# Mutating a nanobody against a response regulator receiver domain

The nanobody covers a patch of helices, strands and loops, where acidic side chains lie among hydrophobic and polar ones. This surface belongs to a response regulator receiver domain-containing protein from Alphaproteobacteria.

Target sequence: MPEEIFPFAVVADDDALARISSADILENAGFHVLEAADVNQALQILESNGQEVTLLLTDVRMPPNDRTGFELARECAASWPHISILVASGVAEPSPGDLPDGAIFIRKPLSSQRIYDRLQVLLPLSAQPALLKAAV

Starting nanobody: EVQLVESGGGLVQPGGSLRLSCAASGFEFSLSRMSWVRQAPGKGLEWIGRISALGSTNYNPSLKSLVTISRDNSKNTLYLQMNSLRAEDTATYYCARHSLTRPEMDYWGQGTTVTVSS

In silico complex, binder last:
Amino acid sequence: MPEEIFPFAVVADDDALARISSADILENAGFHVLEAADVNQALQILESNGQEVTLLLTDVRMPPNDRTGFELARECAASWPHISILVASGVAEPSPGDLPDGAIFIRKPLSSQRIYDRLQVLLPLSAQPALLKAAV
Amino acid sequence: EVQLVESGGGLVQPGGSLRLSCAASGFEFSLSRMSWVRQAPGKGLEWIGRISALGSTNYNPSLKSLVTISRDNSKNTLYLQMNSLRAEDTATYYCARHSLTRPEMDYWGQGTTVTVSS
Repeated sequence: MPEEIFPFAVVADDDALARISSADILENAGFHVLEAADVNQALQILESNGQEVTLLLTDVRMPPNDRTGFELARECAASWPHISILVASGVAEPSPGDLPDGAIFIRKPLSSQRIYDRLQVLLPLSAQPALLKAAV
Repeated sequence: EVQLVESGGGLVQPGGSLRLSCAASGFEFSLSRMSWVRQAPGKGLEWIGRISALGSTNYNPSLKSLVTISRDNSKNTLYLQMNSLRAEDTATYYCARHSLTRPEMDYWGQGTTVTVSS
């Protein structure tokens, strides 16, 4: 099992193509990726695996669920404070209180460069060797 | 029912090349992340590499120069190309599907055996 240098990330997005694209970007950055289609699935993954997860990338709107990626991010920050959080949206901007402390908002469309730039802000340099390898 | 069937193993001379196939059925292959894993006689499992649904690859650093993983989603088939084979590459080679929601691989093939012998 390749557990040595590949930390886990969770991608939460209801759009299967967007979710696969985000997962591909994060895998190229050196993460093993777990996928969720809604807030409930993401929480189930975090409840089962949260100690091994280091990054959450969540979309804001994930219908038909009436909870949002902001609510997921706040629950994640409260229950798994070691997890770094990116919240992505093509439409909504965060209001005061939407983002937990330390979380970063990223506007869609997502690209490798935009995500890698944010990861460099979120993660200390010493925790980024996988990002340098995956940037090739 | 999920099935993974490896093929293409056999006897090969040192320095030779071999391409293994993994035929997948019973699930949406085009959305899956897949790995190749090998087990040499008397040894533990050694992860070779992974390929994403979109074709991005990650490899065991010790094997990176020797192997290439690819996929053809229209044929539901995963491939492992191995070059410059040596006796230590003798092993049973497995394909495995990654769980979307758990860290482990959830389905494994039965394996195909590669023997590298002079």

All structures and effects on binding are computed, and none has been checked by experiment. Each mutant is compared with the reference, the best design so far. Mutated residues are the binder's, and the partners they touch are the target's. Numbering is sequential along each chain.

## 1. Ser52 to Lys, Met105 to Asp

Ser52 in CDR2 hydrogen-bonds to target Asp24, while Met105 in CDR3 has no stable contact. What happens when both become charged?

Result: The predicted effect is strongly negative. No reliable binding mode emerges. Lysine may be too long despite its complementary charge, but Asp105 could also be responsible.

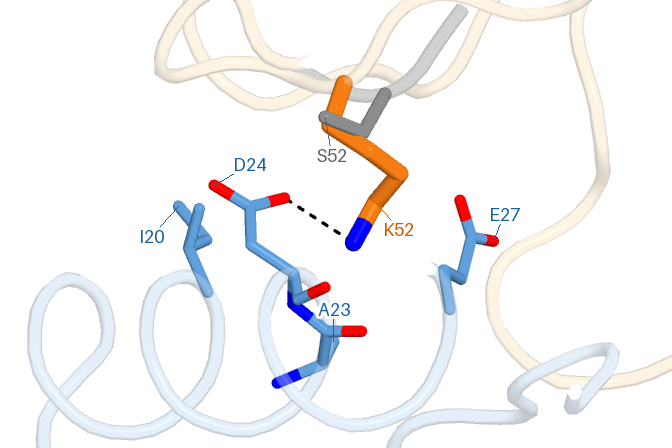
Ser52 to Lys near target Asp24 and Glu27, with the old side chain gray, the new one orange and target residues blue. Throughout, dashed lines are the polar contacts of just the one model drawn; the text follows the consensus of the predictions, so the two can differ.

## 2. Leu31 to Ser

Leu31 in CDR1 rests against Ile20 on a target helix. How does a small polar residue fare here?

Result: The mutation is predicted to be beneficial, and this mutant becomes the reference. Ser31 only grazes Ile20, so the contacts do not explain the gain.

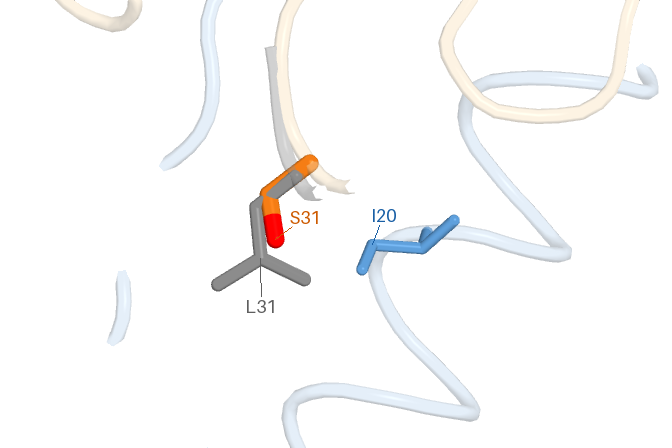
Leu31 to Ser beside target Ile20.

## 3. Ser56 to Gly, Ser99 to Gly, Thr101 to Arg

Ser56 in CDR2 hydrogen-bonds to Asp24 and touches Glu27 and Asn28. In CDR3, Ser99 brushes Leu34 and Thr101 meets Ile45. What do two glycines and an arginine do?

Result: The mutant comes out far behind in the prediction. Its placement is uncertain, perhaps because Gly56 lacks the bonding hydroxyl or arginine suits hydrophobic Ile45 poorly.

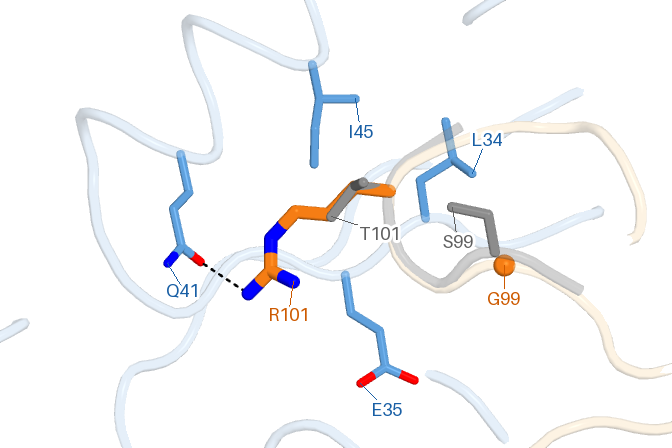
Thr101 to Arg and Ser99 to Gly near target Leu34 and Ile45.

## 4. Asn58 to His

Asn58 in CDR2 touches Phe6 and hydrogen-bonds to both the backbone and side chain of Glu27. How does histidine compare?

Result: The modelled interface deteriorates. Of those contacts, His58 keeps only the backbone bond, suggesting that the ring cannot match the amide's geometry.

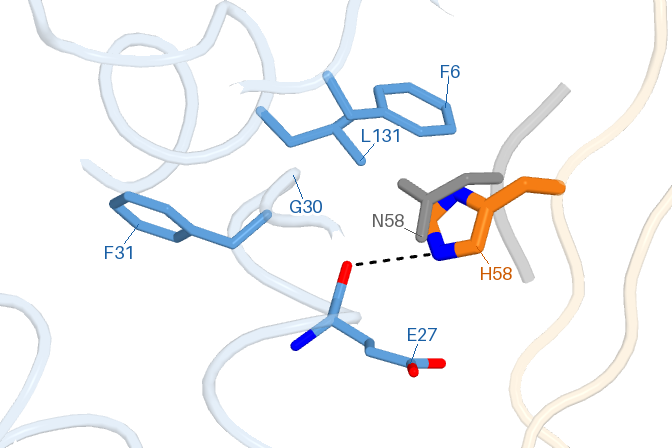
Asn58 to His near target Phe6 and Glu27.

## 5. Arg33 to Glu, Ser52 to Ile, Pro103 to Leu

Arg33 in CDR1 forms salt bridges with Glu27 and Glu35, Ser52 bonds to Asp24, and Pro103 in CDR3 lies against Phe8 and Asn49. What follows from replacing all three?

Result: The combination is predicted to be highly deleterious. It yields no dependable complex. Repulsion between Glu33 and the target's glutamates is a plausible cause, though it is not isolated.

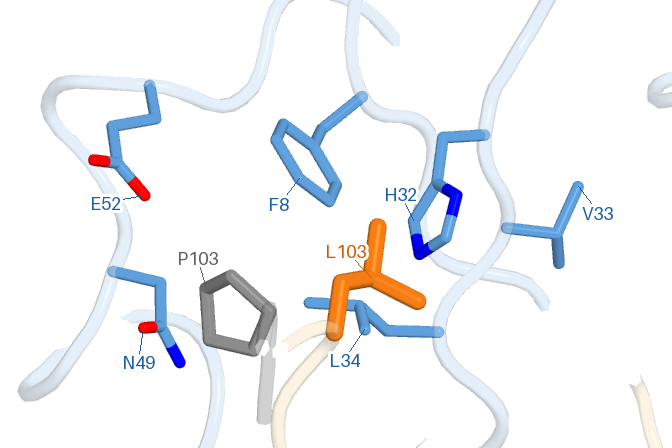
Pro103 to Leu, overlaid on the reference pose, near target Phe8 and Asn49.

## 6. Leu54 to Phe, Pro103 to Asn

Leu54 in CDR2 contacts Ile20 and Asp24, and Pro103 contacts Phe8 and Asn49. What if they become aromatic and polar, respectively?

Result: The pair is expected to hurt considerably. The nanobody finds no clear position. Phenylalanine may crowd the helix, while asparagine gives up proline's rigid, nonpolar ring.

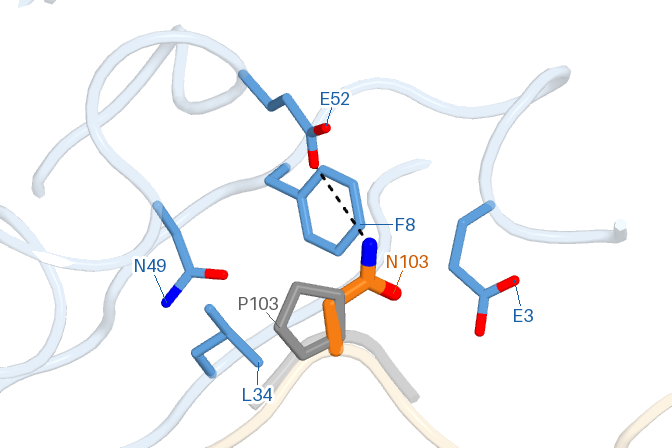
Pro103 to Asn near target Phe8, Leu34 and Asn49.

## 7. Arg50 to His

Arg50 in CDR2 makes a salt bridge with Glu27 and a hydrogen bond to His32. What does a shorter side chain do?

Result: The predicted effect is negative. His50 only skims Pro2, Glu27 and His32, probably lacking the reach and charge to replace arginine.

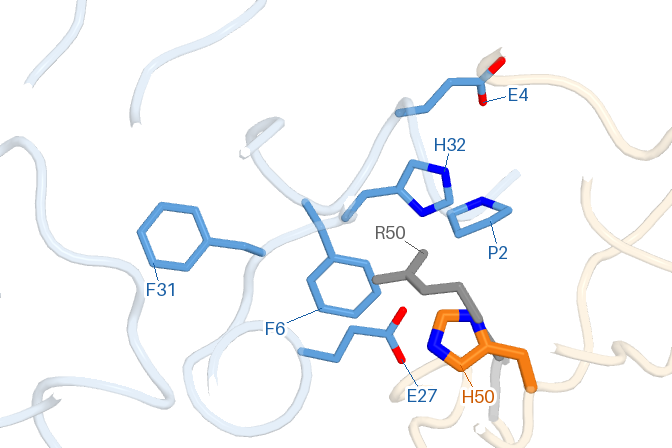
Arg50 to His near target Pro2, Glu27 and His32.

## 8. Ser52 to Ile, Ala53 to Thr, Leu100 to Ile

Ser52 bonds to Asp24, its neighbour Ala53 brushes Ile20, and Leu100 in CDR3 pairs backbone to backbone with Glu35. How do β-branched replacements fare?

Result: The mutant comes out behind in the prediction. Ile52 touches Asp24 without a hydrogen bond, Thr53 forms one instead, and Ile100 keeps the backbone pairing. Binder Arg50 loses its bond to target His32, so added bulk may disturb nearby contacts.

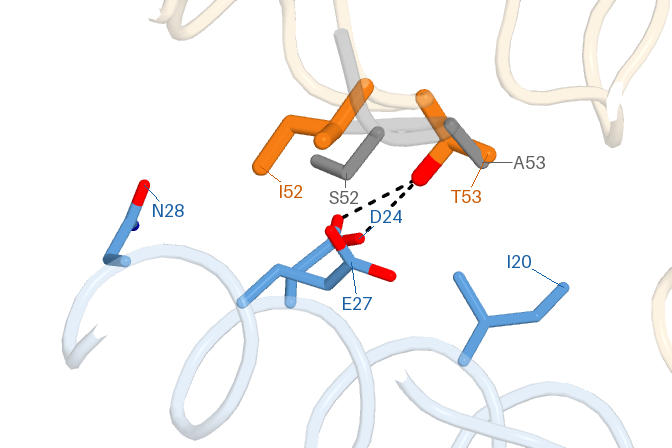
Ser52 to Ile and Ala53 to Thr near target Ile20, Asp24 and Glu27.

## 9. Ser31 to Leu, Met105 to Phe

Ser31 lightly touches Ile20, and Met105 has no lasting partner. What happens with the original leucine and a new aromatic ring?

Result: The pair is predicted to be deleterious. Leu31 again leans on Ile20, Phe105 finds no steady partner, and binder Arg50 loses its salt bridge to Glu27. Undoing mutant 2 may explain the decline, leaving the role of Phe105 unclear.

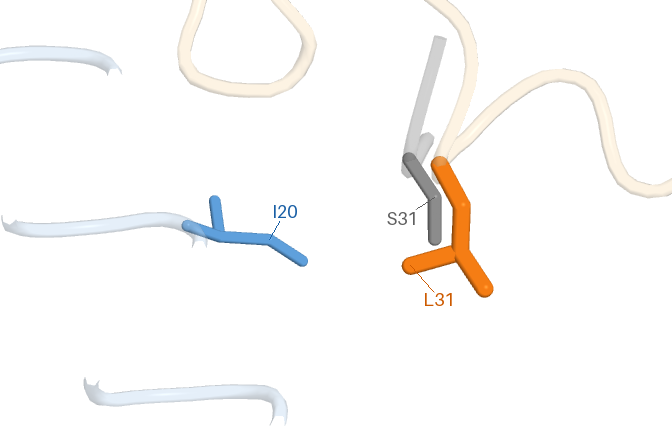
Ser31 to Leu beside target Ile20.

## 10. Leu54 to Phe

Leu54 sits against Ile20 and Asp24. What does phenylalanine do on its own?

Result: The modelled interface deteriorates. Phe54 additionally reaches Ser21, but binder Arg33 loses packing against Val33 and Glu35, as does binder Arg50 against His32. The ring may shift the nanobody. The steeper fall in mutant 6 suggests that Asn103 added harm there.

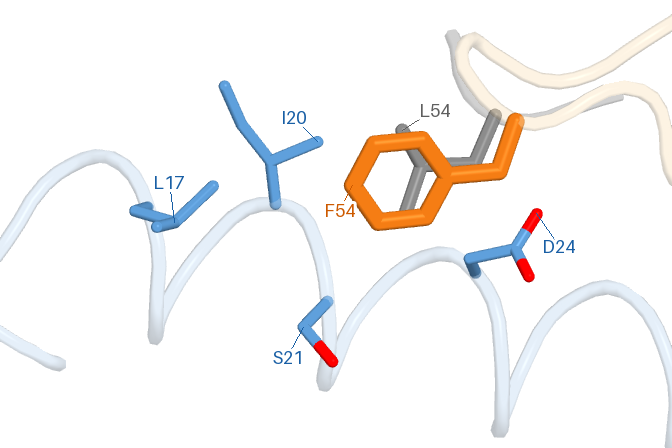
Leu54 to Phe near target Ile20, Ser21 and Asp24.

## 11. Ser52 to Tyr, Ser56 to Tyr

Both serines hydrogen-bond to Asp24 and touch Glu27. What if their hydroxyls sit on aromatic rings?

Result: The predicted effect is severely negative. No trustworthy arrangement appears, probably because two tyrosines cannot fit so close to the helix.

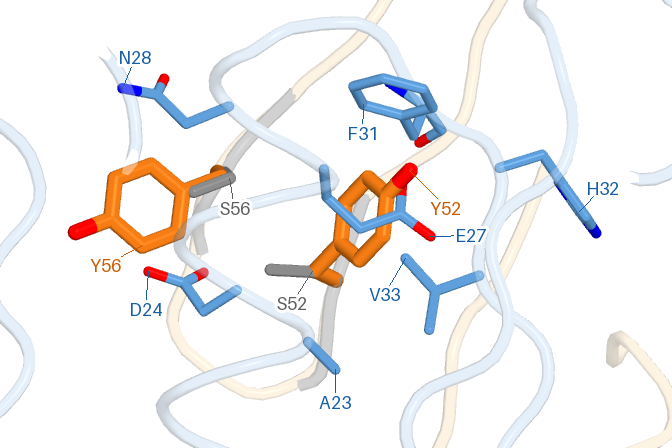
Ser52 to Tyr and Ser56 to Tyr, overlaid on the reference pose, near target Asp24, Glu27 and Asn28.

## 12. Ser56 to Asn, Thr101 to Leu, Arg102 to Thr

Ser56 bonds to Asp24, Thr101 contacts Ile45, and Arg102 in CDR3 grazes Leu34. How do these mutations act together?

Result: They are expected to hurt greatly. The binding mode is unresolved. Asparagine may not reproduce serine's close fit at Asp24, but no single mutation can be blamed.

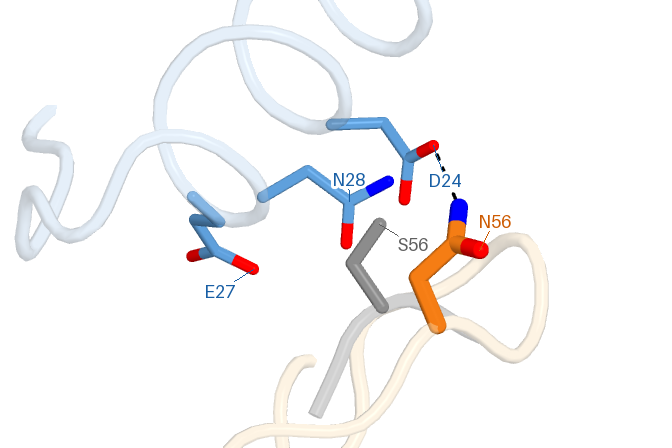
Ser56 to Asn near target Asp24, Glu27 and Asn28.

## 13. Tyr59 to Leu, Leu100 to Gln

Tyr59 in CDR2 skims Phe6, and Leu100 shares a backbone hydrogen bond with Glu35. What comes of changing both side chains?

Result: The modelled interface improves, and both mutations enter the reference. Those contacts persist, and binder Thr101 gains contact with Gln41, although binder Arg50 and Ser56 lose some hydrogen bonding. Glutamine may suit the polar surroundings of Glu35, but its effect is not isolated.

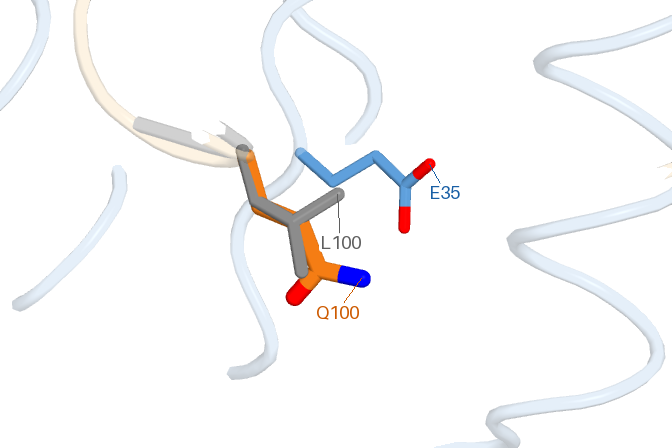
Leu100 to Gln beside target Glu35.

## 14. Thr57 to Val, Leu59 to Tyr, Ser99 to Ala

Thr57 in CDR2 and Ser99 have no stable partners in this reference, and Leu59 brushes Phe6. What if the first two lose their hydroxyls and tyrosine returns?

Result: The mutant comes out ahead in the prediction and becomes the reference. Val57 and Ala99 gain no partners, and Tyr59 only grazes Phe6, so the contacts leave the gain unexplained.

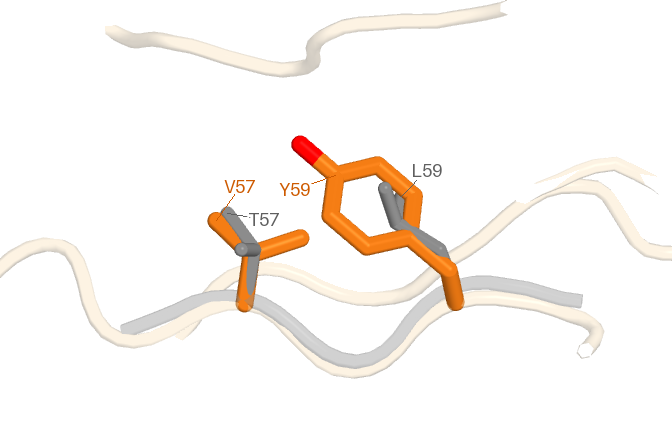
Leu59 to Tyr and Thr57 to Val, with no target residue close enough to draw.

## 15. Pro103 to Phe

Pro103 nestles against Phe8 and Asn49. How does a large aromatic side chain compare?

Result: It is predicted to be strongly deleterious. Phe103 keeps both partners and adds His32, Leu34 and Val53, while the backbone of binder Ser56 loses its bond to Asp24. Proline's compactness or its hold on loop shape may matter more than extra contact.

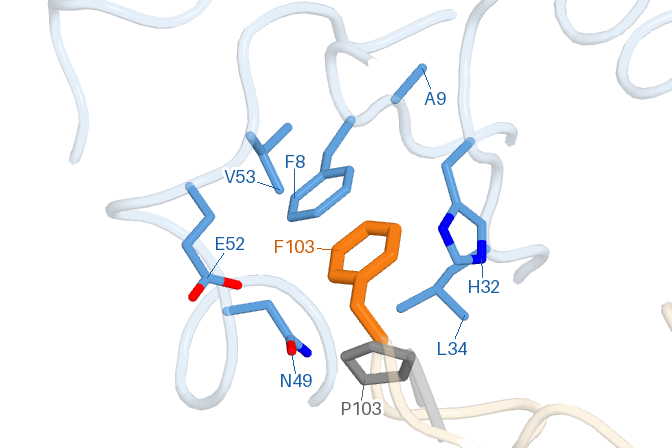
Pro103 to Phe near target Phe8, His32, Leu34, Asn49 and Val53.

## 16. Gly55 to Tyr, His98 to Lys

Gly55 in CDR2 just reaches Asp24, and His98 in CDR3 lightly touches His32. What do tyrosine and lysine do here?

Result: The mutant falls far behind in the prediction. It cannot be placed reliably on the target. Tyrosine may distort a turn that needs glycine, though Lys98 could also contribute.

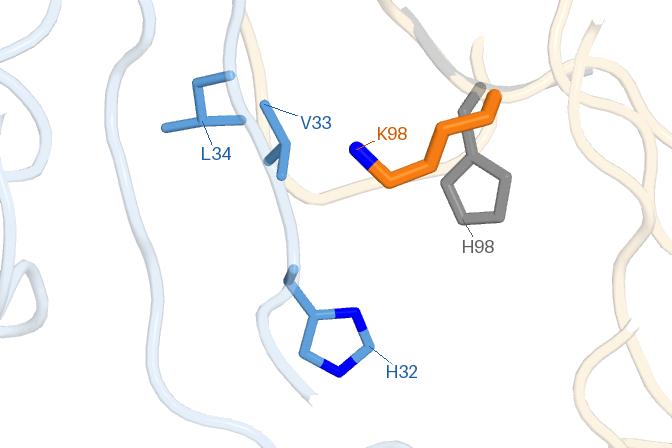
His98 to Lys near target His32, Val33 and Leu34.

## Which design is best overall?

Mutant 14 is predicted to be far better than the starting nanobody. It carries Leu31 to Ser, Thr57 to Val, Ser99 to Ala and Leu100 to Gln, and its interface is modelled with confidence.

Final sequence: EVQLVESGGGLVQPGGSLRLSCAASGFEFSSSRMSWVRQAPGKGLEWIGRISALGSVNYNPSLKSLVTISRDNSKNTLYLQMNSLRAEDTATYYCARHAQTRPEMDYWGQGTTVTVSS

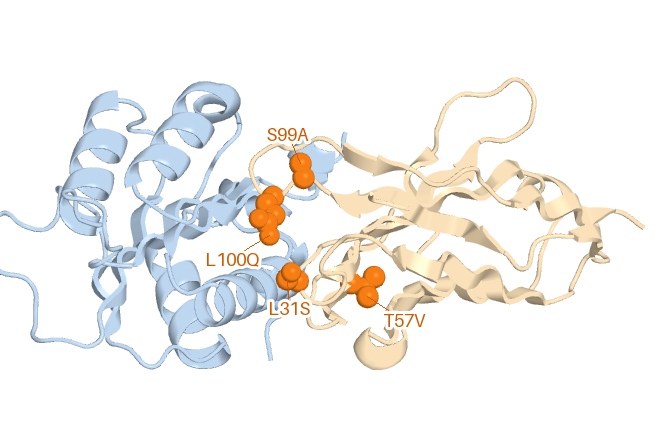
The final complex, with the target pale blue, the binder pale orange and side chains that differ from the start as orange spheres.

## What does this target want from a binder?

The predictions favor long, positive side chains facing the target's glutamates: binder Arg33 pairs with Glu27 and Glu35, and binder Arg50 with Glu27. Along the target helix, they favor small hydroxyl-bearing residues at binder positions 52 and 56 for Asp24, an amide at 58 for Glu27, and leucine over phenylalanine at 54 for Ile20. Serine is preferred to leucine at 31.

In CDR3, the favored design bonds to Glu35 through the backbone of Gln100, sets Thr101 against Ile45 and keeps compact Pro103 beside Phe8 and Asn49. Binder Val57 and Ala99 accompany a gain without steady target contact.

The predictions argue against histidine at 50 or 58 and phenylalanine at 54 or 103. Less directly, combined mutations warn against charge reversal at 33 and bulk at 52, 55 or 56. On this surface, preserving the polar network appears to matter more than touching additional residues.